# Mutations in a nanobody designed against a Deinococcus glutaredoxin family protein

The target is a glutaredoxin family protein from Deinococcus.

Target sequence: MTQQPIRMYSTSWCPDCRAAKMALDKKGIAYQEINIEEQPDAAEYVMSVNGGRRSVPTLQYGDTAASLSGFSIVKLNDFLGKAGLA

Starting nanobody, numbered sequentially along the chain: EVQLVESGGGLVQPGGSLRLSCAASGRLDDLLYMAWYRQAPGKGRELVAGITIGGKTLYADSVKGRFTISRDNAKNTLYLQMNSLRPEDTAVYYCAAVLVEPASPSEKKFKVKRYWGQGTLVTVSS

Backbone model:
């Protein structure tokens, strides 16, 4: 069993994505970034976890995913709690 | 590599049912998503239904309420239960799997890669 990384699905021009990255960096939390414009096969995953919307940023940890569009630290903390990381 | 083998297609009358299966084999580490697509003659390939590793599903509007996607993790098998079939459902149905893979053995970058099966024909004819 291997430890999975946190993944952020993003686009190139995304203020909420930048805010989420800054917050993760401040918490010292590592993540992998996937740009769904550059890797369109990931966009369908993002839509599937978001009820059909291409909502970014979307964070994933294993089976757990949540949109952080309209970023706030509350949304980040909620995701971390649901993922068992907080 | 990943191999996907579809089965369960065939000829069925309108209103009938079919269950498609897709057996996945090979290296399935870091699977994100599996899905069924279909392609009717002269048309592009379109998403029918998808399911994430966490169990979230997405359906095309044209199949909602009639088709059900599911996945048996123990058998690495994706299913599509198709009920109330219509002539417009006639198409070749393709299984797809989407995984995250390293871009190269030495890179910290990664890519999202989609694998396709060879398809199974579903014909709905009155």
């Amino acid at each position: 069993m291997t430890q999975q990384p946190i993944r952020m699905y993003s686009t190139s021009w995304c203020p909420d994505c930048r805010a989420a990255k800054m917050a993760l960096d401040k918490k010292g939390i590592a993540y992998q970034e996937i740009n769904i414009e550059e890797q369109p096969d990931a966009a369908e995953y993002v839509m599937s976890v978001n009820g059909g919307r291409r909502s970014v940023p979307t964070l994933q940890y294993g089976d757990t995913a949540a949109s952080l569009s309209g970023f706030s630290i509350v949304k980040l903390n909620d995701f971390l709690g649901k993922a068992g990381l907080a | 590599e990943v191999q996907l083998v579809e089965s369960g297609g065939g000829l069925v009358q309108p209103g009938g049912s079919l269950r498609l299966s897709c057996a996945a084999s090979g290296r399935l580490d870091d699977l994100l998503y599996m899905a069924w697509y279909r392609q009717a003659p002269g048309k592009g390939r379109e998403l029918v239904a998808g399911i994430t590793i966490g169990g979230k599903t997405l359906y095309a509007d044209s199949v909602k309420g009639r088709f059900t996607i599911s996945r048996d993790n123990a058998k690495n098998t994706l299913y599509l239960q198709m009920n109330s079939l219509r002539p417009e459902d006639t198409a070749v149905y393709y299984c797809a799997a989407v995984l995250v893979e390293p871009a190269s053995p030495s890179e910290k970058k990664f890519k999202v890669k989609r694998y396709w099966g060879q398809g199974t024909l579903v014909t709905v004819s009155s």

All structures and binding outcomes described here are computed rather than measured.

## 1. Arginine 114 to tyrosine

Should arginine 114 be mutated to tyrosine, recognition of the target is predicted to deteriorate sharply. In the parent sequence, this CDR3 arginine forms salt bridges with target Asp41 and Glu44. The variant cannot be placed reliably on the target, but losing the positive charge beside two carboxylates is a likely cause.

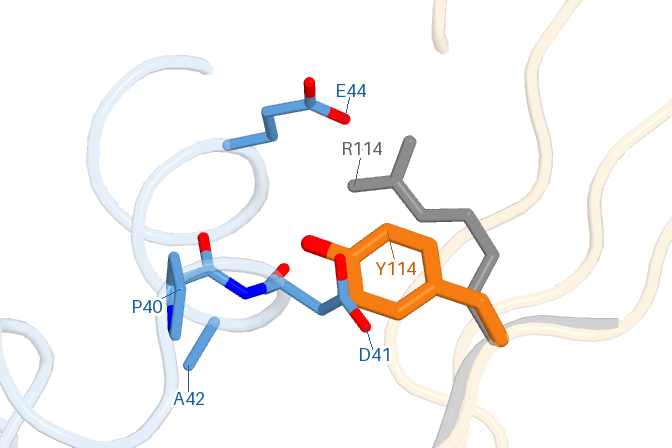
Arginine 114 (gray) to tyrosine (orange), overlaid on the parent pose, with target Pro40, Asp41, Ala42 and Glu44 in blue. Throughout, dashed lines are the polar contacts of just the one model drawn; the text follows the consensus of the predictions, so the two can differ.

## 2. Tyrosine 33 to glutamine and lysine 56 to valine

The variant combining tyrosine 33 to glutamine with lysine 56 to valine is expected to bind far less tightly than the parent sequence. Tyr33 in CDR1 lies against target Glu44, Tyr45 and Ser48 and hydrogen bonds to the serine, while Lys56 in CDR2 touches target Val49. The variant's binding mode is uncertain, and the two effects cannot be separated.

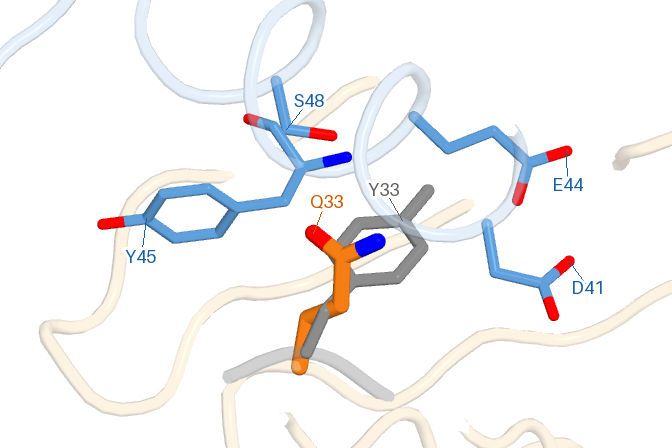
Tyrosine 33 to glutamine, overlaid on the parent pose, with target Asp41, Glu44, Tyr45 and Ser48.

## 3. Valine 98 to leucine

After mutation of valine 98 to leucine, the binder is predicted to hold the target more tightly than the parent sequence does. Either residue at this CDR3 position rests on target Asp41. Elsewhere, binder Asp29 and Tyr33 gain hydrogen bonds to target Gln4 and Glu44, and binder Ile53 meets target Asp63, although CDR3 loses contacts with target Ile34 and Gln39. The longer side chain may adjust how the nanobody sits. Leu98 is carried forward.

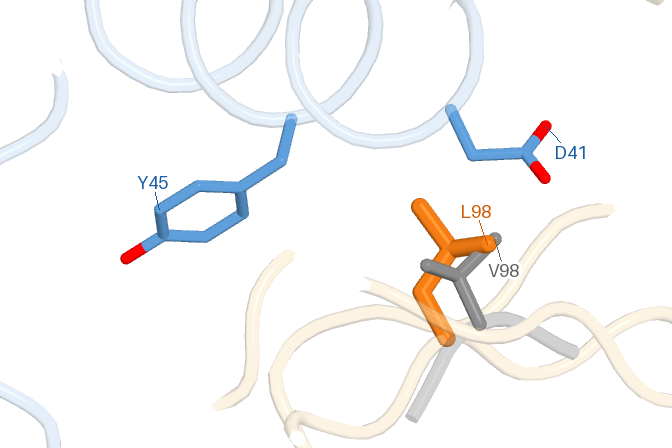
Valine 98 to leucine, with target Asp41 and Tyr45.

## 4. Tyrosine 33 to threonine

In the tyrosine 33 to threonine variant, predicted recognition is much poorer. Threonine touches target Tyr45 but gives up the contacts with Glu44 and Ser48, and binder Thr52 and Leu58 also lose packing on that helix. A short side chain probably cannot span the gap that the ring fills.

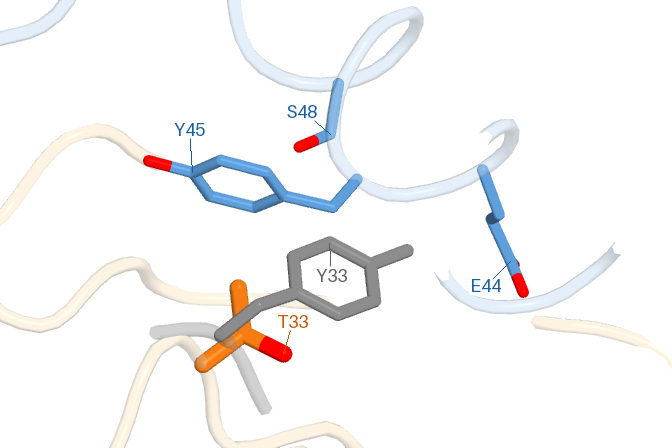
Tyrosine 33 to threonine, with target Glu44, Tyr45 and Ser48.

## 5. Valine 112 to phenylalanine

Changing valine 112 to phenylalanine is expected to leave a much weaker binder. The CDR3 valine sits against target Asp41 and Ala42 and makes a backbone hydrogen bond to Gln39. Phenylalanine reaches target Tyr9 and Ile34 but loses that bond, suggesting that its bulk displaces the backbone.

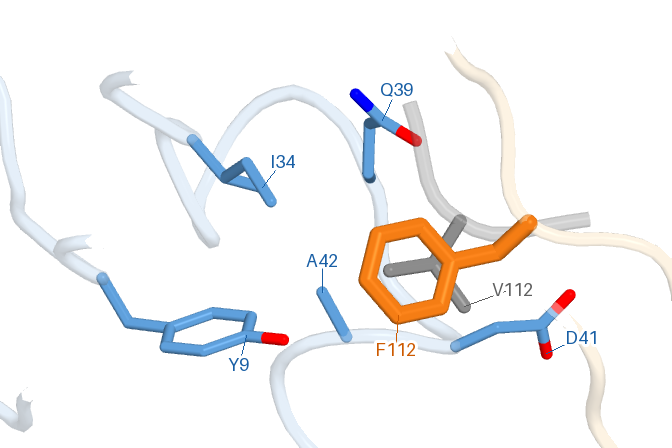
Valine 112 to phenylalanine, with target Tyr9, Ile34, Gln39, Asp41 and Ala42.

## 6. Isoleucine 53 to valine and glycine 54 to arginine

If isoleucine 53 is mutated to valine and glycine 54 to arginine, predicted binding goes down steeply. Both new CDR2 residues contact target Asp63, which the glycine only grazes, so the contacts do not explain the decline. The loop may need glycine's flexibility, but neither mutation is tested alone.

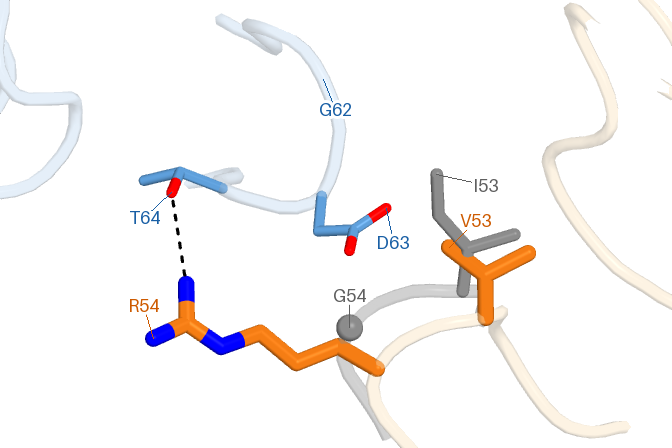
Isoleucine 53 to valine and glycine 54 to arginine, with target Gly62, Asp63 and Thr64.

## 7. Threonine 52 to isoleucine

Should threonine 52 be changed to isoleucine, modelled recognition deteriorates. Packing at this CDR2 position shifts from target Tyr45 and Ser48 to Ser48 and Val49. Binder Tyr33 loses its hydrogen bond to target Glu44 and its packing on Ser48, so the larger residue may crowd it.

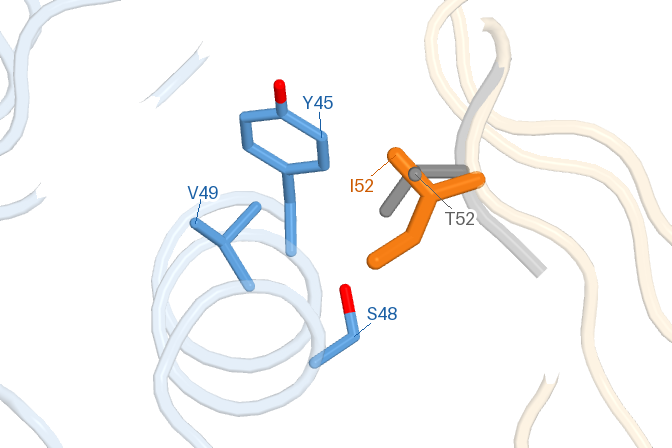
Threonine 52 to isoleucine, with target Tyr45, Ser48 and Val49.

## 8. Tyrosine 33 to aspartate and arginine 114 to lysine

The design pairing tyrosine 33 to aspartate with arginine 114 to lysine is predicted to bind far less tightly than the parent sequence. Lysine preserves the salt bridges to target Asp41 and Glu44, whereas the aspartate scarcely reaches target Tyr45 and binder Thr52 loses its packing. This points toward position 33, although a cost from lysine cannot be excluded.

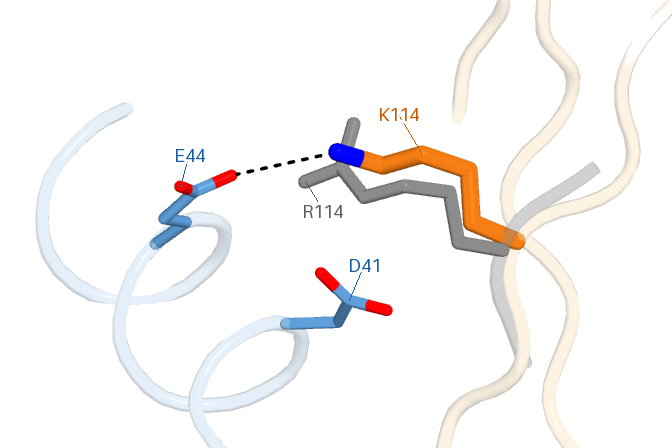
Arginine 114 to lysine, with target Asp41 and Glu44.

## 9. Valine 100 to tryptophan

After mutation of valine 100 to tryptophan, the modelled binder grips the target more tightly than the parent sequence does. This CDR3 position keeps its contact with target Arg7 and loses Ile34. Binder Tyr33 gains packing on target Tyr45 and a hydrogen bond to Ser48, and binder Glu107 gains a backbone hydrogen bond to target Gln32. These indirect gains may outweigh the loss of CDR1 bonds to target Gln4 and Arg7. Trp100 joins the parent sequence.

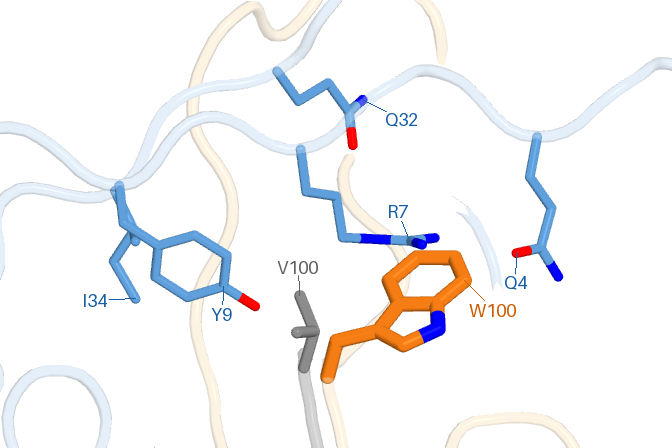
Valine 100 to tryptophan, with target Gln4, Arg7, Tyr9, Gln32 and Ile34.

## 10. Serine 104 to proline

In the serine 104 to proline variant, predicted recognition is essentially unchanged. This CDR3 serine lies at the fringe of the interface, just brushing target Gln32. The variant adds a backbone hydrogen bond to that residue without evident benefit, and the parent sequence keeps serine.

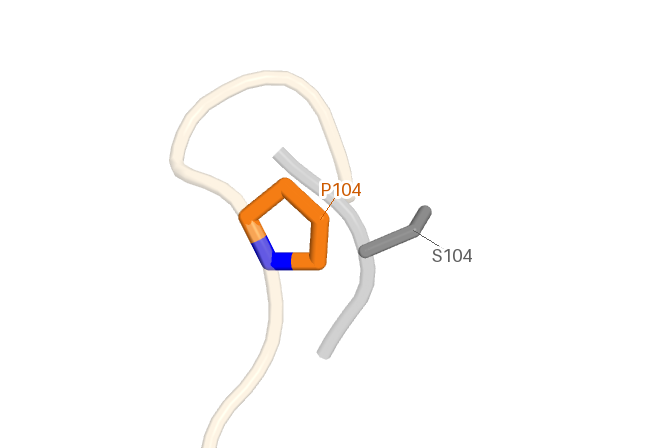
Serine 104 to proline, with no target residue near enough to be drawn.

## 11. Valine 112 to histidine

Changing valine 112 to histidine is predicted to give a far weaker binder. Histidine keeps the packing on target Ile34 and Ala42 and hydrogen bonds to Tyr9 and Gln39, yet the backbone bond to Gln39 disappears, as with phenylalanine. Binder Glu107 and Lys108 also lose backbone bonds to target Gln32 and Glu33. New side-chain contacts apparently cannot replace these anchors.

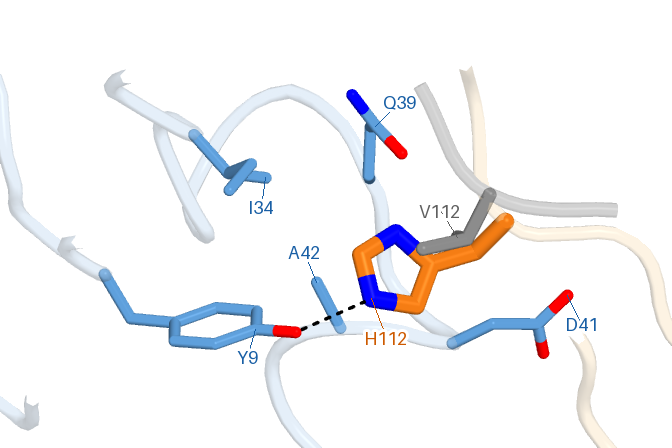
Valine 112 to histidine, with target Tyr9, Ile34, Gln39, Asp41 and Ala42.

## 12. Threonine 52 to leucine

If threonine 52 is mutated to leucine, computed binding falls sharply. Leucine adds target Val49 to the existing Tyr45 and Ser48 contacts, but binder Tyr33 loses its hydrogen bonds to target Glu44 and Ser48. Like isoleucine, it seems to take up space at that tyrosine's expense.

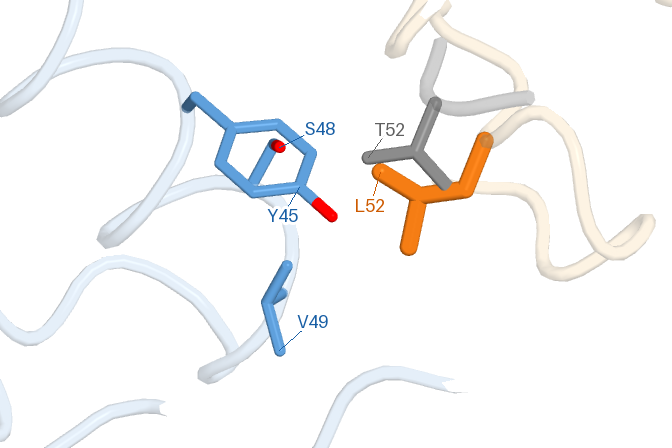
Threonine 52 to leucine, with target Tyr45, Ser48 and Val49.

## 13. Tryptophan 100 to valine and serine 104 to proline

Should tryptophan 100 revert to valine while serine 104 changes to proline, recognition is predicted to improve. Valine still contacts target Arg7, binder Asp30 regains its salt bridge to that arginine, and proline only skims target Gln32.

The effects appear interdependent, since proline is neutral alongside Trp100 and valine is less favorable than tryptophan alongside Ser104. Proline may stiffen CDR3 in a shape that suits the smaller residue, though the contacts do not establish this. Both mutations are carried forward.

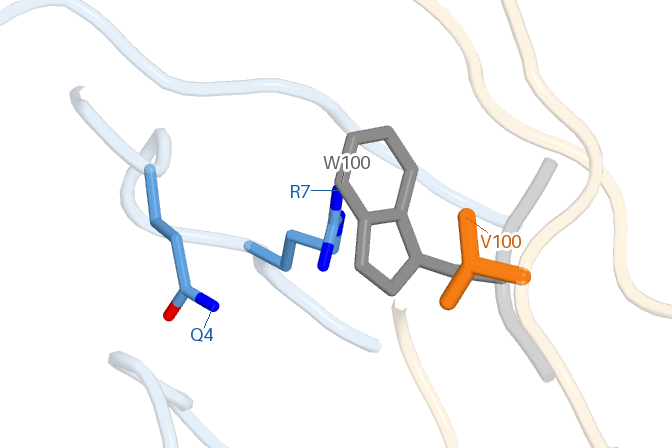
Tryptophan 100 to valine, with target Gln4 and Arg7.

## 14. Phenylalanine 110 to tryptophan

The phenylalanine 110 to tryptophan variant is expected to bind much less tightly than the parent sequence. This CDR3 phenylalanine lies across target strand residues Arg7, Tyr9, Gln32, Glu33 and Ile34. Tryptophan retains the backbone hydrogen bonds but packs against Gln32 alone, while binder Glu107 and Lys108 lose their bonds to the strand. The indole is probably too large to seat there.

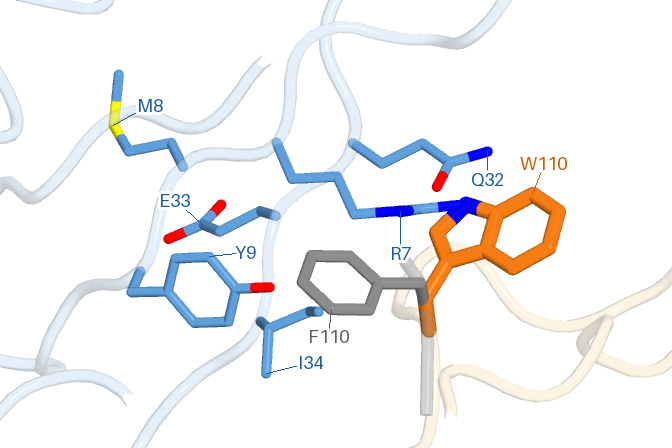
Phenylalanine 110 to tryptophan, with target Arg7, Tyr9, Gln32, Glu33 and Ile34.

## 15. Leucine 98 to isoleucine

After mutation of leucine 98 to isoleucine, the binder is predicted to hold on about as tightly as the parent sequence does. Both isomers rest on target Asp41, suggesting that branching matters little at this size. Leu98 is retained.

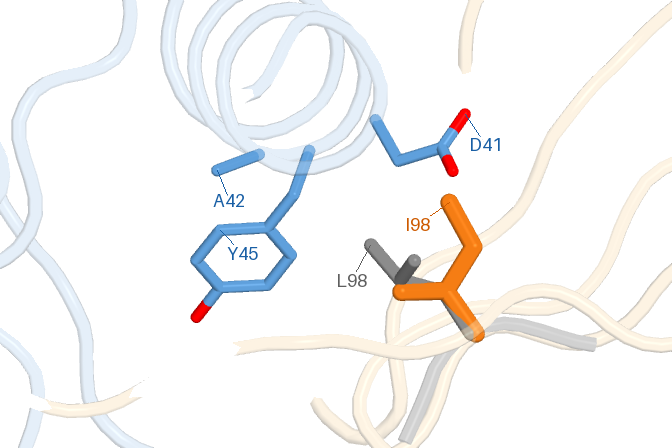
Leucine 98 to isoleucine, with target Asp41, Ala42 and Tyr45.

## 16. Tyrosine 33 to aspartate

In the tyrosine 33 to aspartate variant, modelled recognition is poorer. Packing on target Glu44 and Ser48 and the hydrogen bond to Ser48 give way to marginal contact with Tyr45 and Ser48. Aspartate probably lacks the reach, and its charge may be unwelcome near target Glu44. Tyr33 stays.

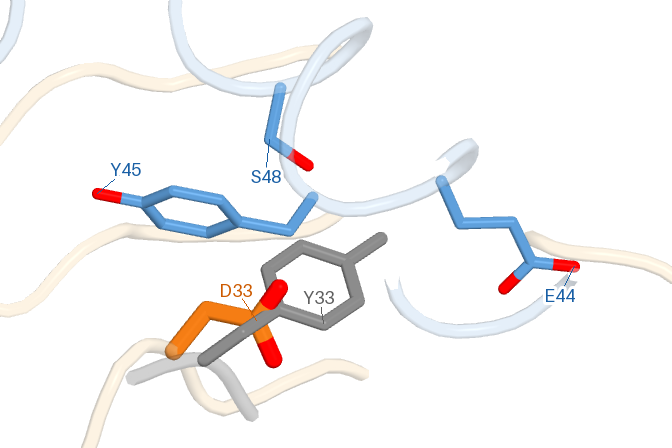
Tyrosine 33 to aspartate, with target Glu44, Tyr45 and Ser48.

## What the predictions favor

Design 13 is the best overall, with far better predicted binding than the start. It carries two net mutations, valine 98 to leucine and serine 104 to proline.

Final sequence: EVQLVESGGGLVQPGGSLRLSCAASGRLDDLLYMAWYRQAPGKGRELVAGITIGGKTLYADSVKGRFTISRDNAKNTLYLQMNSLRPEDTAVYYCAALLVEPAPPSEKKFKVKRYWGQGTLVTVSS

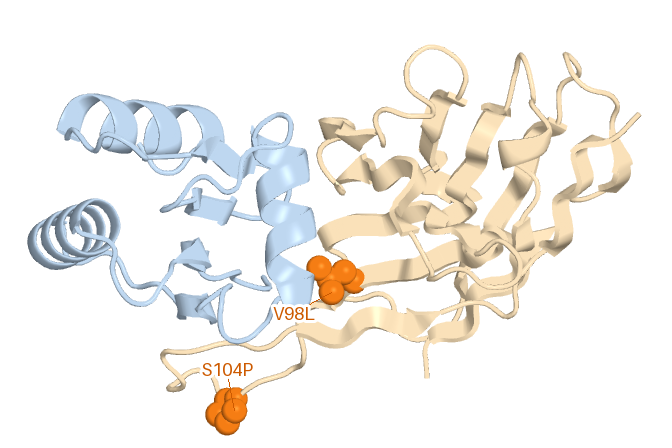
The final complex, with the target pale blue, the binder pale orange, and binder Leu98 and Pro104 as orange spheres.

Along the target helix, the predictions favor a positive residue at binder position 114, facing target Asp41 and Glu44, and leucine or isoleucine at binder position 98. They also favor binder Tyr33, whose ring and hydroxyl suit target Glu44 and Ser48, with a small threonine at binder position 52.

Across the target strands and adjoining loop, they favor binder Phe110 and a compact Val112, with CDR3 backbone hydrogen bonds to target Gln32, Glu33 and Gln39. Binder positions 100 and 104 are best chosen together, with valine and proline the leading pair.

The changes predicted to be worth avoiding are removing the charge at 114, replacing the ring at 33, enlarging 52, 110 or 112, and combining Val53 with Arg54. In these models, an added side-chain contact often fails to repay the hydrogen bonds it displaces.